A cysteine, the residue for which this class of enzyme is named, lay at one end of the binding site on the target, the ribosomal processing cysteine protease Prp from Bacillota. The binder was a helical miniprotein of 71 residues. All structures and binding changes described here were predicted by computation, and none was checked by measurement.

Target sequence: MIRITVTLDENERVRELSLKGHAGYAEYGRDIVCAAVSALVETAVLGLENVAKIRIFPVKKEGYFHLVLPENEQEEKLSKASVILETTVLGLKDIARTYPAYVKFETRRKGGV

Starting binder: MKKKPKSIEELIEILEKEGYIDELAFARGFRIGAKLTIRQLEKHGIDVEPFEKAIEKRYQKLYKEVKEEKQ

Predicted complex (target, then binder):
Amino acid sequence: MIRITVTLDENERVRELSLKGHAGYAEYGRDIVCAAVSALVETAVLGLENVAKIRIFPVKKEGYFHLVLPENEQEEKLSKASVILETTVLGLKDIARTYPAYVKFETRRKGGV
Amino acid sequence: MKKKPKSIEELIEILEKEGYIDELAFARGFRIGAKLTIRQLEKHGIDVEPFEKAIEKRYQKLYKEVKEEKQ
């Protein structure tokens, strides 16, 4: 199972995206659910770097991906990043809806304020 | 005729016909992400050209990798 966690800031903007685990839909690199999730995440990274012009440093390991937006980015860049990441969240929610046994999606909000 | 795909949709057709299952799944997800992102960027008045160029570069890379593995 892939657990997708999206963390929102005080303004309801996506600030963090975390993916943990493997879908387990198929074996030996034939897991089309994992492939679809990975593709959406890659489009998000391309958008953040090429449109929002935000340099990101995601943590990427076997069965783990974690992306956090930088704290000190310009508002103009963060506005574009929000469009991109909300779009990605829509796609990830659709995958979770389509493959509920293999993908779980949850939203967290930063506590306090 | 083995030409470079002119679009992600054309790449998907090639991958499907030639039986590249994992690459096909990736390309389908990539197309969805790209289309949704372009639509939202346009809706917000954000120039899509830099994103479109990055998308093309990425799917051309996938095609090249598939072609090289076939050799």

The binder met the target through its second and third helices and the loop between them. Each mutant was compared with its parent, meaning the best design up to that point.

F30L/Q40H/R58L in the binder greatly weakened predicted binding. In the parent, F30 and Q40 lay on helix 2, the first against target T43 and L46 and the second against target T87. Binder R58, on helix 3, leaned on target L46 and formed a salt bridge with target E42. The mutant could not be placed on the target with confidence. Leucine cannot keep a salt bridge, but with three simultaneous substitutions the loss could not be assigned to any one.

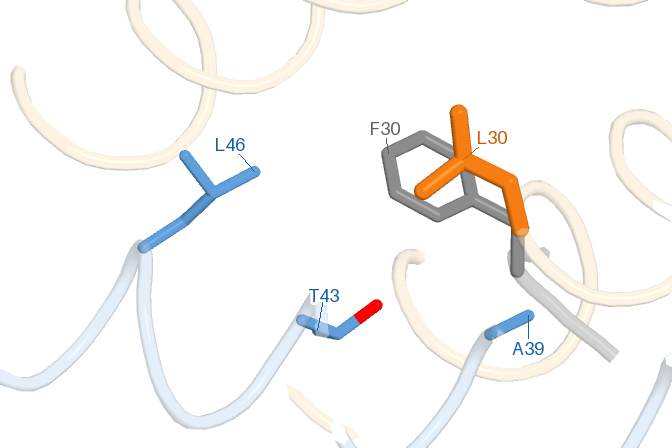
F30L beside target A39, T43 and L46, with the old side chain in gray, the new one in orange and target residues in blue. Dashes in these pictures mark polar contacts in a single prediction; the text counts only contacts that most of the models share.

Per the model, I21E/A25M/H44Y probably impaired recognition of the target severely. Along binder helix 2, I21 had rested on target R30, A25 on target I32 and H44 on target V83. No reliable complex emerged for the mutant. Crowding by the larger methionine or tyrosine was one possible cause and the new charge another, and the starting design remained the parent.

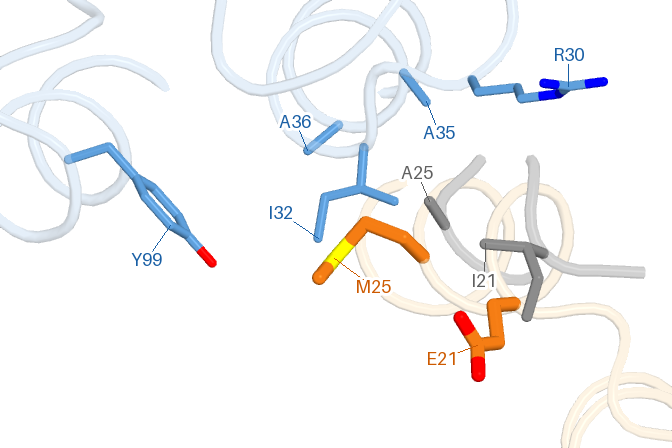
A25M and I21E near target R30, I32, A35, A36 and Y99.

The predicted affinity conferred by D22Y far exceeded that of the parent. The aspartate, on helix 2, had only grazed the target loop of G29, R30 and D31 and the nearby helical A35. Tyrosine settled firmly against the same residues, and binder F26 gained a contact with target S38. A broad aromatic ring plausibly covered surface that a short carboxylate could hardly reach, while also removing a negative charge near target D31. This mutant became the parent.

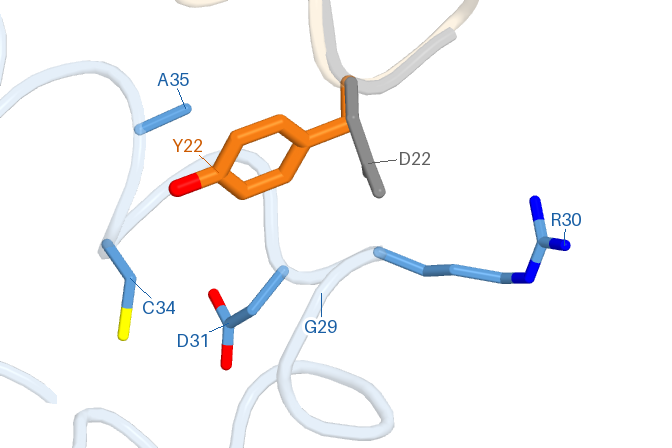
D22Y with target G29, R30, D31, C34 and A35.

With Y22E in place, the binder was predicted to hold the target more loosely. Glutamate still lay against target G29 but gave up R30, D31 and A35. This suggested that reach alone did not account for the benefit of tyrosine, since a longer acid still lacked the flat face of a ring. Y22 was kept.

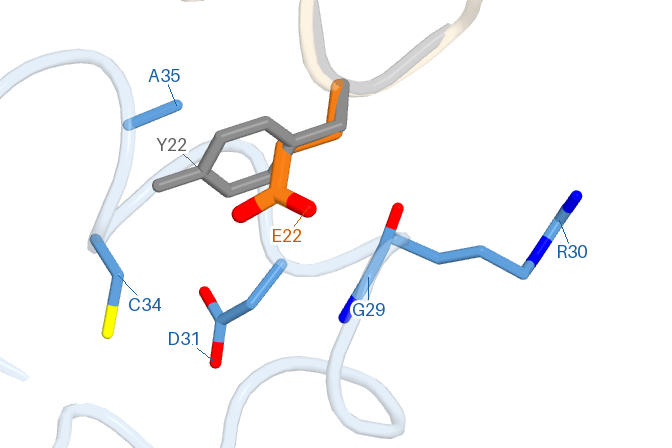
Y22E facing target G29, R30, D31, C34 and A35.

Next came Y22I. Relative to the parent, computed affinity was sharply lowered. The model found no trustworthy arrangement of the two chains, so nothing could be seen to replace the tyrosine's contacts with the target loop. Hydrophobicity was apparently not enough either: isoleucine is short and branches close to the backbone, a poor shape for spreading over a loop. The parent again kept its tyrosine.

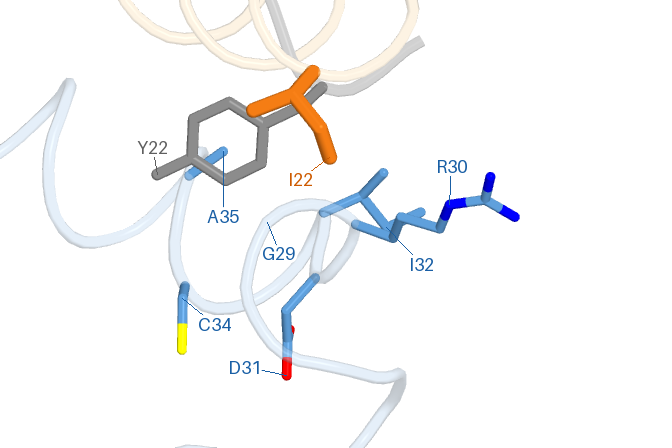
Y22I near target G29, R30, D31, I32 and A35.

F26Q in the binder weakened modelled binding by a wide margin. One turn along helix 2 from Y22, the phenylalanine had covered target A35, S38, A39 and E42, whereas glutamine merely brushed the alanines. The neighbours shifted too, with binder F30 moving from target T43 and L46 to A39 and E42, and binder F51 trading target L46 for T43. Small target side chains leave room for a ring, and a flexible amide probably filled that room poorly. F26 stayed.

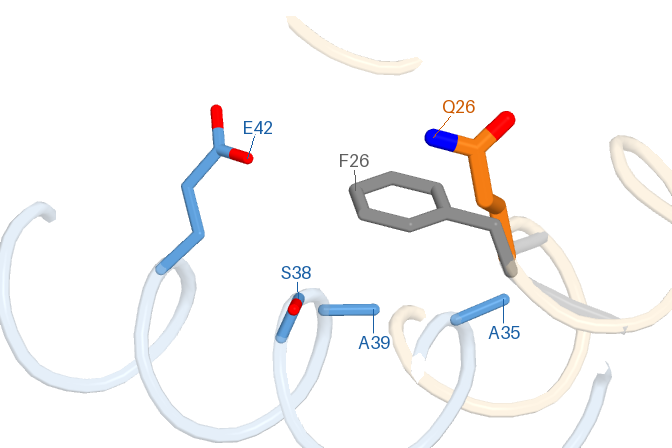
F26Q over target A35, S38, A39 and E42.

According to the model, I21V/L36R/Q40S probably enhanced recognition of the target. All three positions lay on helix 2. Binder L36 had only skimmed target T87, but arginine reached target D94 and formed a salt bridge. Serine made a hydrogen bond to target T87, where glutamine had simply rested, and valine lost the faint contact of I21 with target I32. The new polar interactions offered a reasonable explanation, although neither was tested alone. All three substitutions were carried forward.

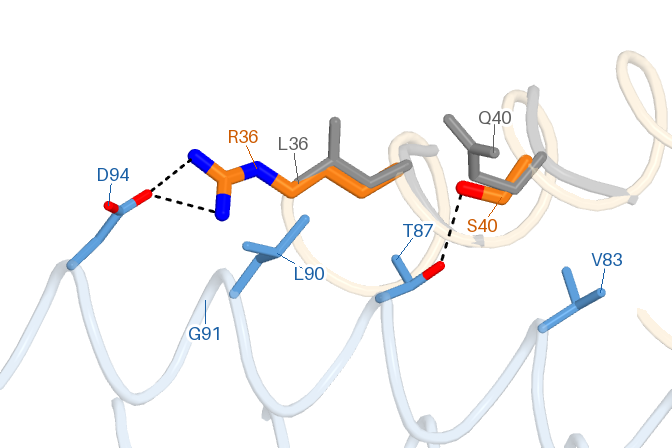
L36R and Q40S alongside target V83, T87, L90, G91 and D94.

The computed affinity with binder substitution G29T surpassed that of the parent. Lacking a side chain, this glycine in helix 2 had scarcely met target A39 and L40. Threonine fitted against both and against target A36. It probably filled a gap between the helices, with its methyl group suiting the nonpolar surroundings, and replacing glycine may also have steadied the backbone. Binder L41 picked up target I84, while binder R58 fitted less closely against target E42 but kept the salt bridge. This mutant became the parent.

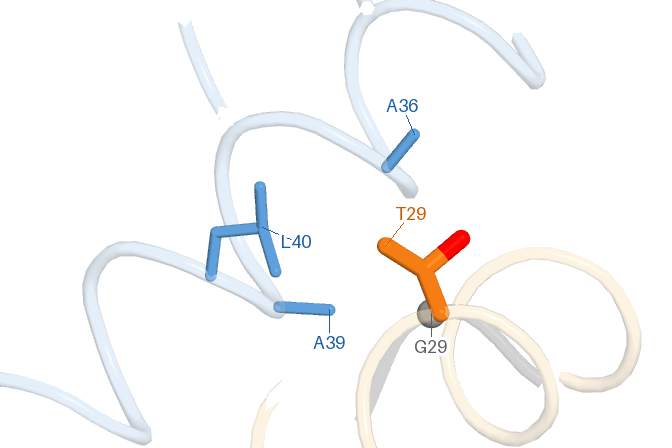
Binder G29T opposite target A36, A39 and L40.

Once S40L was introduced, the binder was expected to bind less tightly. Leucine leaned on target V83 but could not reproduce the serine's hydrogen bond to target T87, and neighbouring binder L41 lost target I84. A small hydroxyl-bearing residue seemed to suit this spot better than added hydrophobic bulk, so S40 was retained.

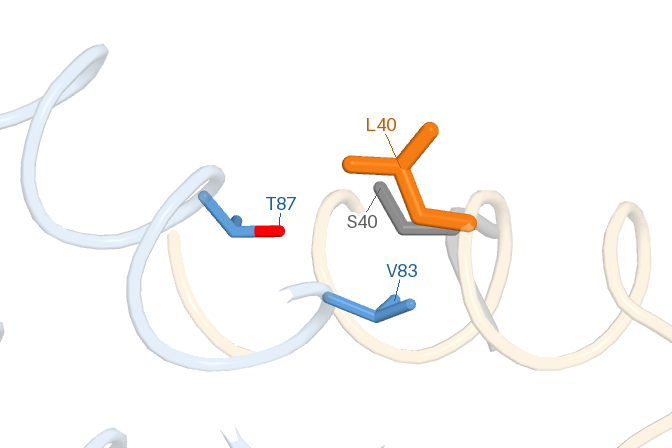
S40L next to target V83 and T87.

The following mutant was F26M/T37G/R58E. Its predicted affinity fell far below the parent's, and no dependable binding geometry was found. It removed the ring lying on target S38, A39 and E42, put a helix-loosening glycine where threonine had lightly met target T43, I84 and T87, and reversed the charge that had paired with target E42. Any of these could have hurt, and none was kept.

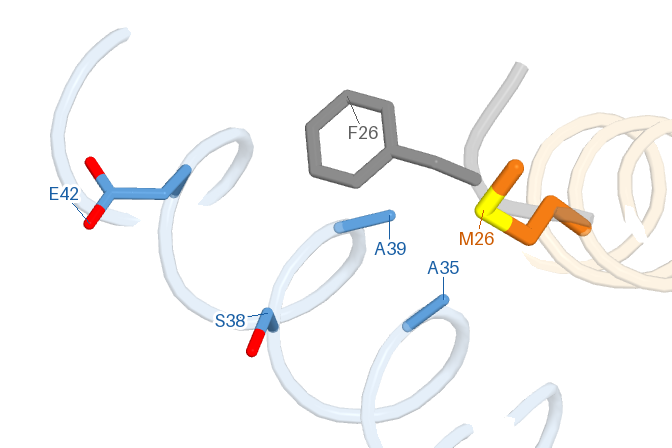
F26M with target A35, S38, A39 and E42.

F30L alone in the binder left predicted binding about as it was. The phenylalanine had pressed on target T43 and L46, while leucine made only glancing contact with target A39 and T43. Binder R58 regained its close fit to target E42, and binder L41 lost target I84. The ring thus appeared dispensable, which hinted that Q40H or R58L had mattered more in the first mutant, although that one had a different parent. With no gain from the swap, F30 stayed.

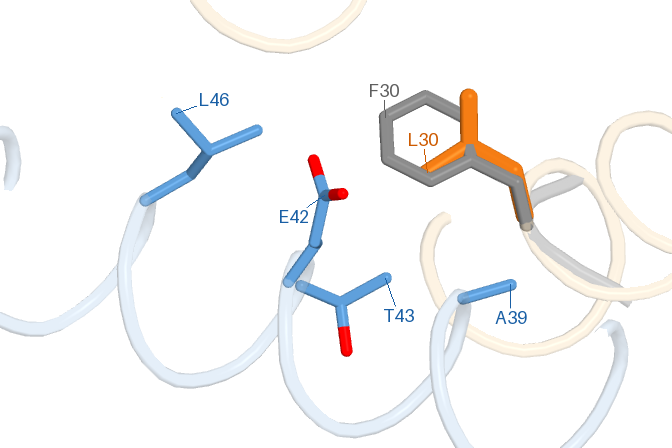
F30L among target A39, E42, T43 and L46.

Per the model, D47F probably left recognition intact. In the binder loop between helices 2 and 3, aspartate and phenylalanine alike made only marginal contact with target V51. The same exchange that had helped at position 22 apparently found little surface to cover here, and it was not carried forward.

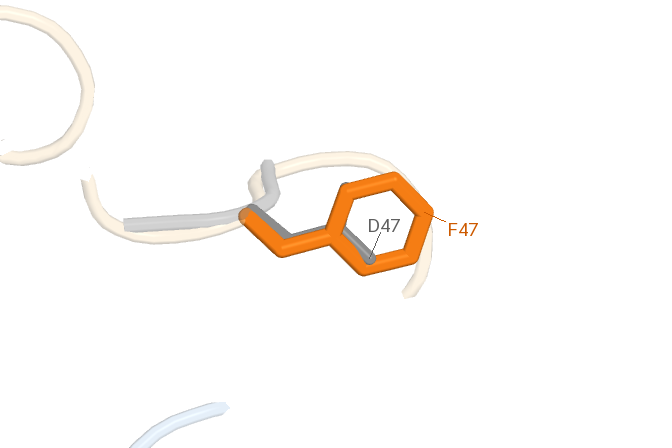
D47F in the binder, with no target residue close enough to be drawn.

The modelled affinity conferred by H44V roughly equalled that of the parent. Histidine, at the end of helix 2, had sat against target V83. The shorter valine hardly reached it, but binder L41 now did, which may have made up the difference. The parent kept H44.

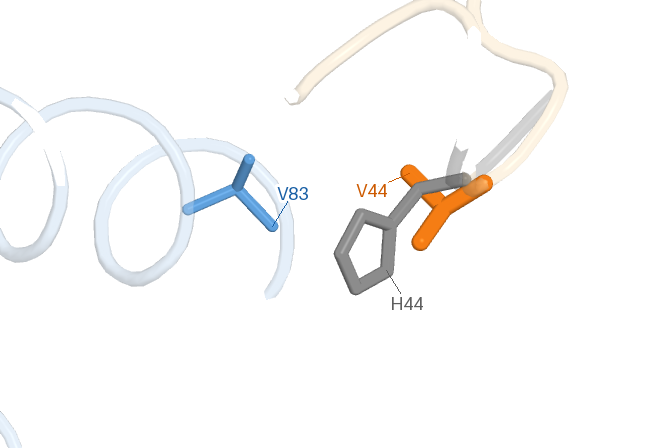
H44V beside target V83.

Carrying F26Y, the binder was predicted to bind much as before. Tyrosine held on to target S38 and A39 and exchanged target E42 for A35, while binder F30 and R58 closed in on E42. Set beside the glutamine result, this implied that the position could accept a polar group so long as the ring remained. The parent was unchanged.

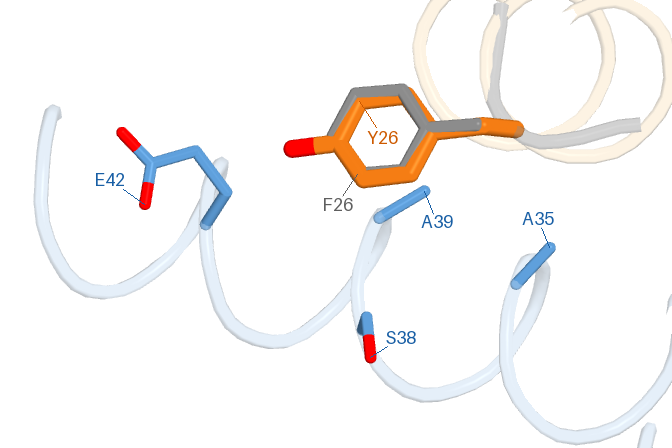
F26Y above target A35, S38, A39 and E42.

Then came I46V. Relative to the parent, computed affinity was neither clearly raised nor lowered. Both side chains at this binder loop position lay against target K80, and binder L41 added a contact with target V83. The extra carbon of isoleucine seemed to matter little, and I46 was left in place.

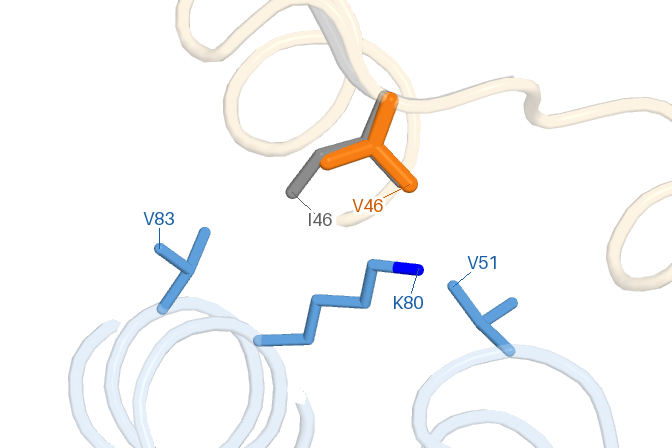
I46V near target V51, K80 and V83.

F30D/L41I/D47L in the binder weakened predicted binding drastically, leaving no credible model of the complex. In the parent, F30 had covered target T43 and L46, L41 had bridged target V51 and I84, and D47 had been at the fringe of target V51. Burying a carboxylate is costly, so aspartate at position 30 was a reasonable suspect even though leucine had been tolerated. Its effect could not be separated from the others, and all three were dropped.

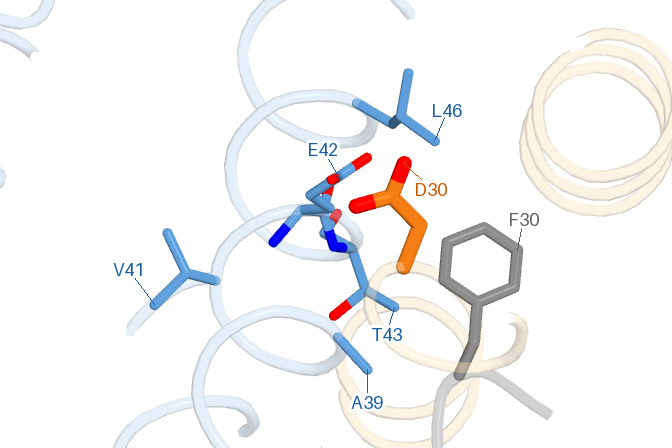
F30D, laid onto the parent's pose, with target A39, V41, E42, T43 and L46.

By the model's estimate, R28L probably made no real difference to recognition. Although the position lay on helix 2, neither arginine nor leucine kept up any contact with the target, so a neutral result was unsurprising. R28 remained.

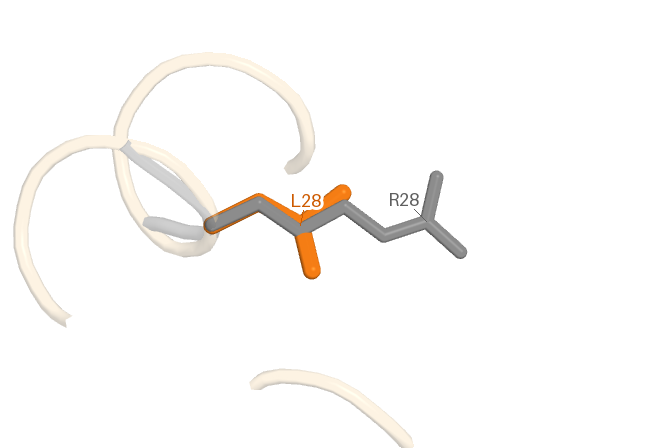
R28L in the binder, with no target residue near enough to show.

The predicted affinity conferred by V21F/A25M/F51R trailed far behind that of the parent. Binder V21 had lightly touched target R30 and I32, A25 had fitted against I32, and F51 on helix 3 had covered target L46, G47 and V51. The mutant's placement was too uncertain to yield contacts. Arginine would be a poor match for that nonpolar patch, and A25M had appeared in an earlier large loss, but neither was isolated. The parent stood.

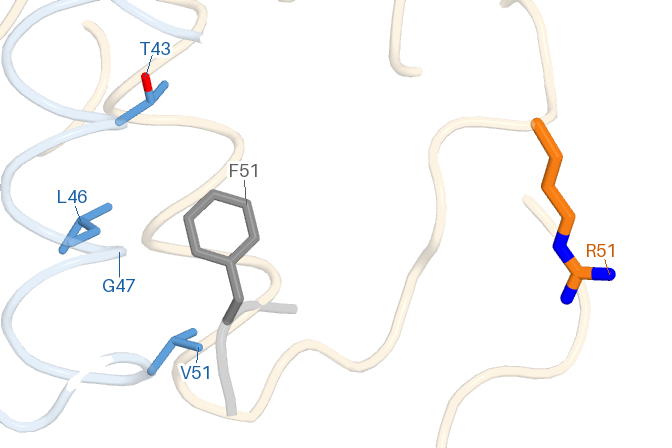
F51R, laid onto the parent's pose, with target T43, L46, G47 and V51.

The best design overall therefore carried I21V/D22Y/G29T/L36R/Q40S. It was predicted to bind far better than the starting binder, with a confidently modelled interface.

Final binder: MKKKPKSIEELIEILEKEGYVYELAFARTFRIGAKRTIRSLEKHGIDVEPFEKAIEKRYQKLYKEVKEEKQ

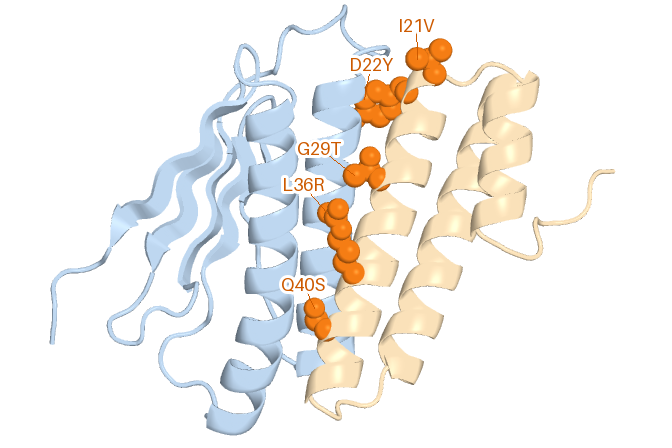
The whole final complex, with the target in pale blue, the binder in pale orange and the side chains that differ from the start as orange spheres.

Taken together, the predictions favored a binder whose second helix presented aromatic rings at two positions: tyrosine at 22, spread over target G29, R30, D31 and A35, and phenylalanine or tyrosine at 26, over target S38 and A39. They preferred threonine to glycine at binder position 29, against target A36, A39 and L40. Farther along, they favored serine over leucine at 40, hydrogen-bonded to target T87, and the best design paired R36 with target D94, though that arginine was tested only in combination. Binder A25, L41, F51 and A54 supplied further nonpolar contact and R58 a salt bridge to target E42, with their individual worth unresolved.

The predictions argued against acidic residues or isoleucine at binder position 22, glutamine at 26 and leucine at 40. Combined substitutions also cast suspicion on bulk at 25, charge at 30 or 51, and loss of the arginine at 58. Leucine at 30, valine at 44 or 46, and the hydrophobic replacements at 28 and 47 were tolerated without benefit, so added nonpolar surface was favored only where it had a matching patch of target to lie on.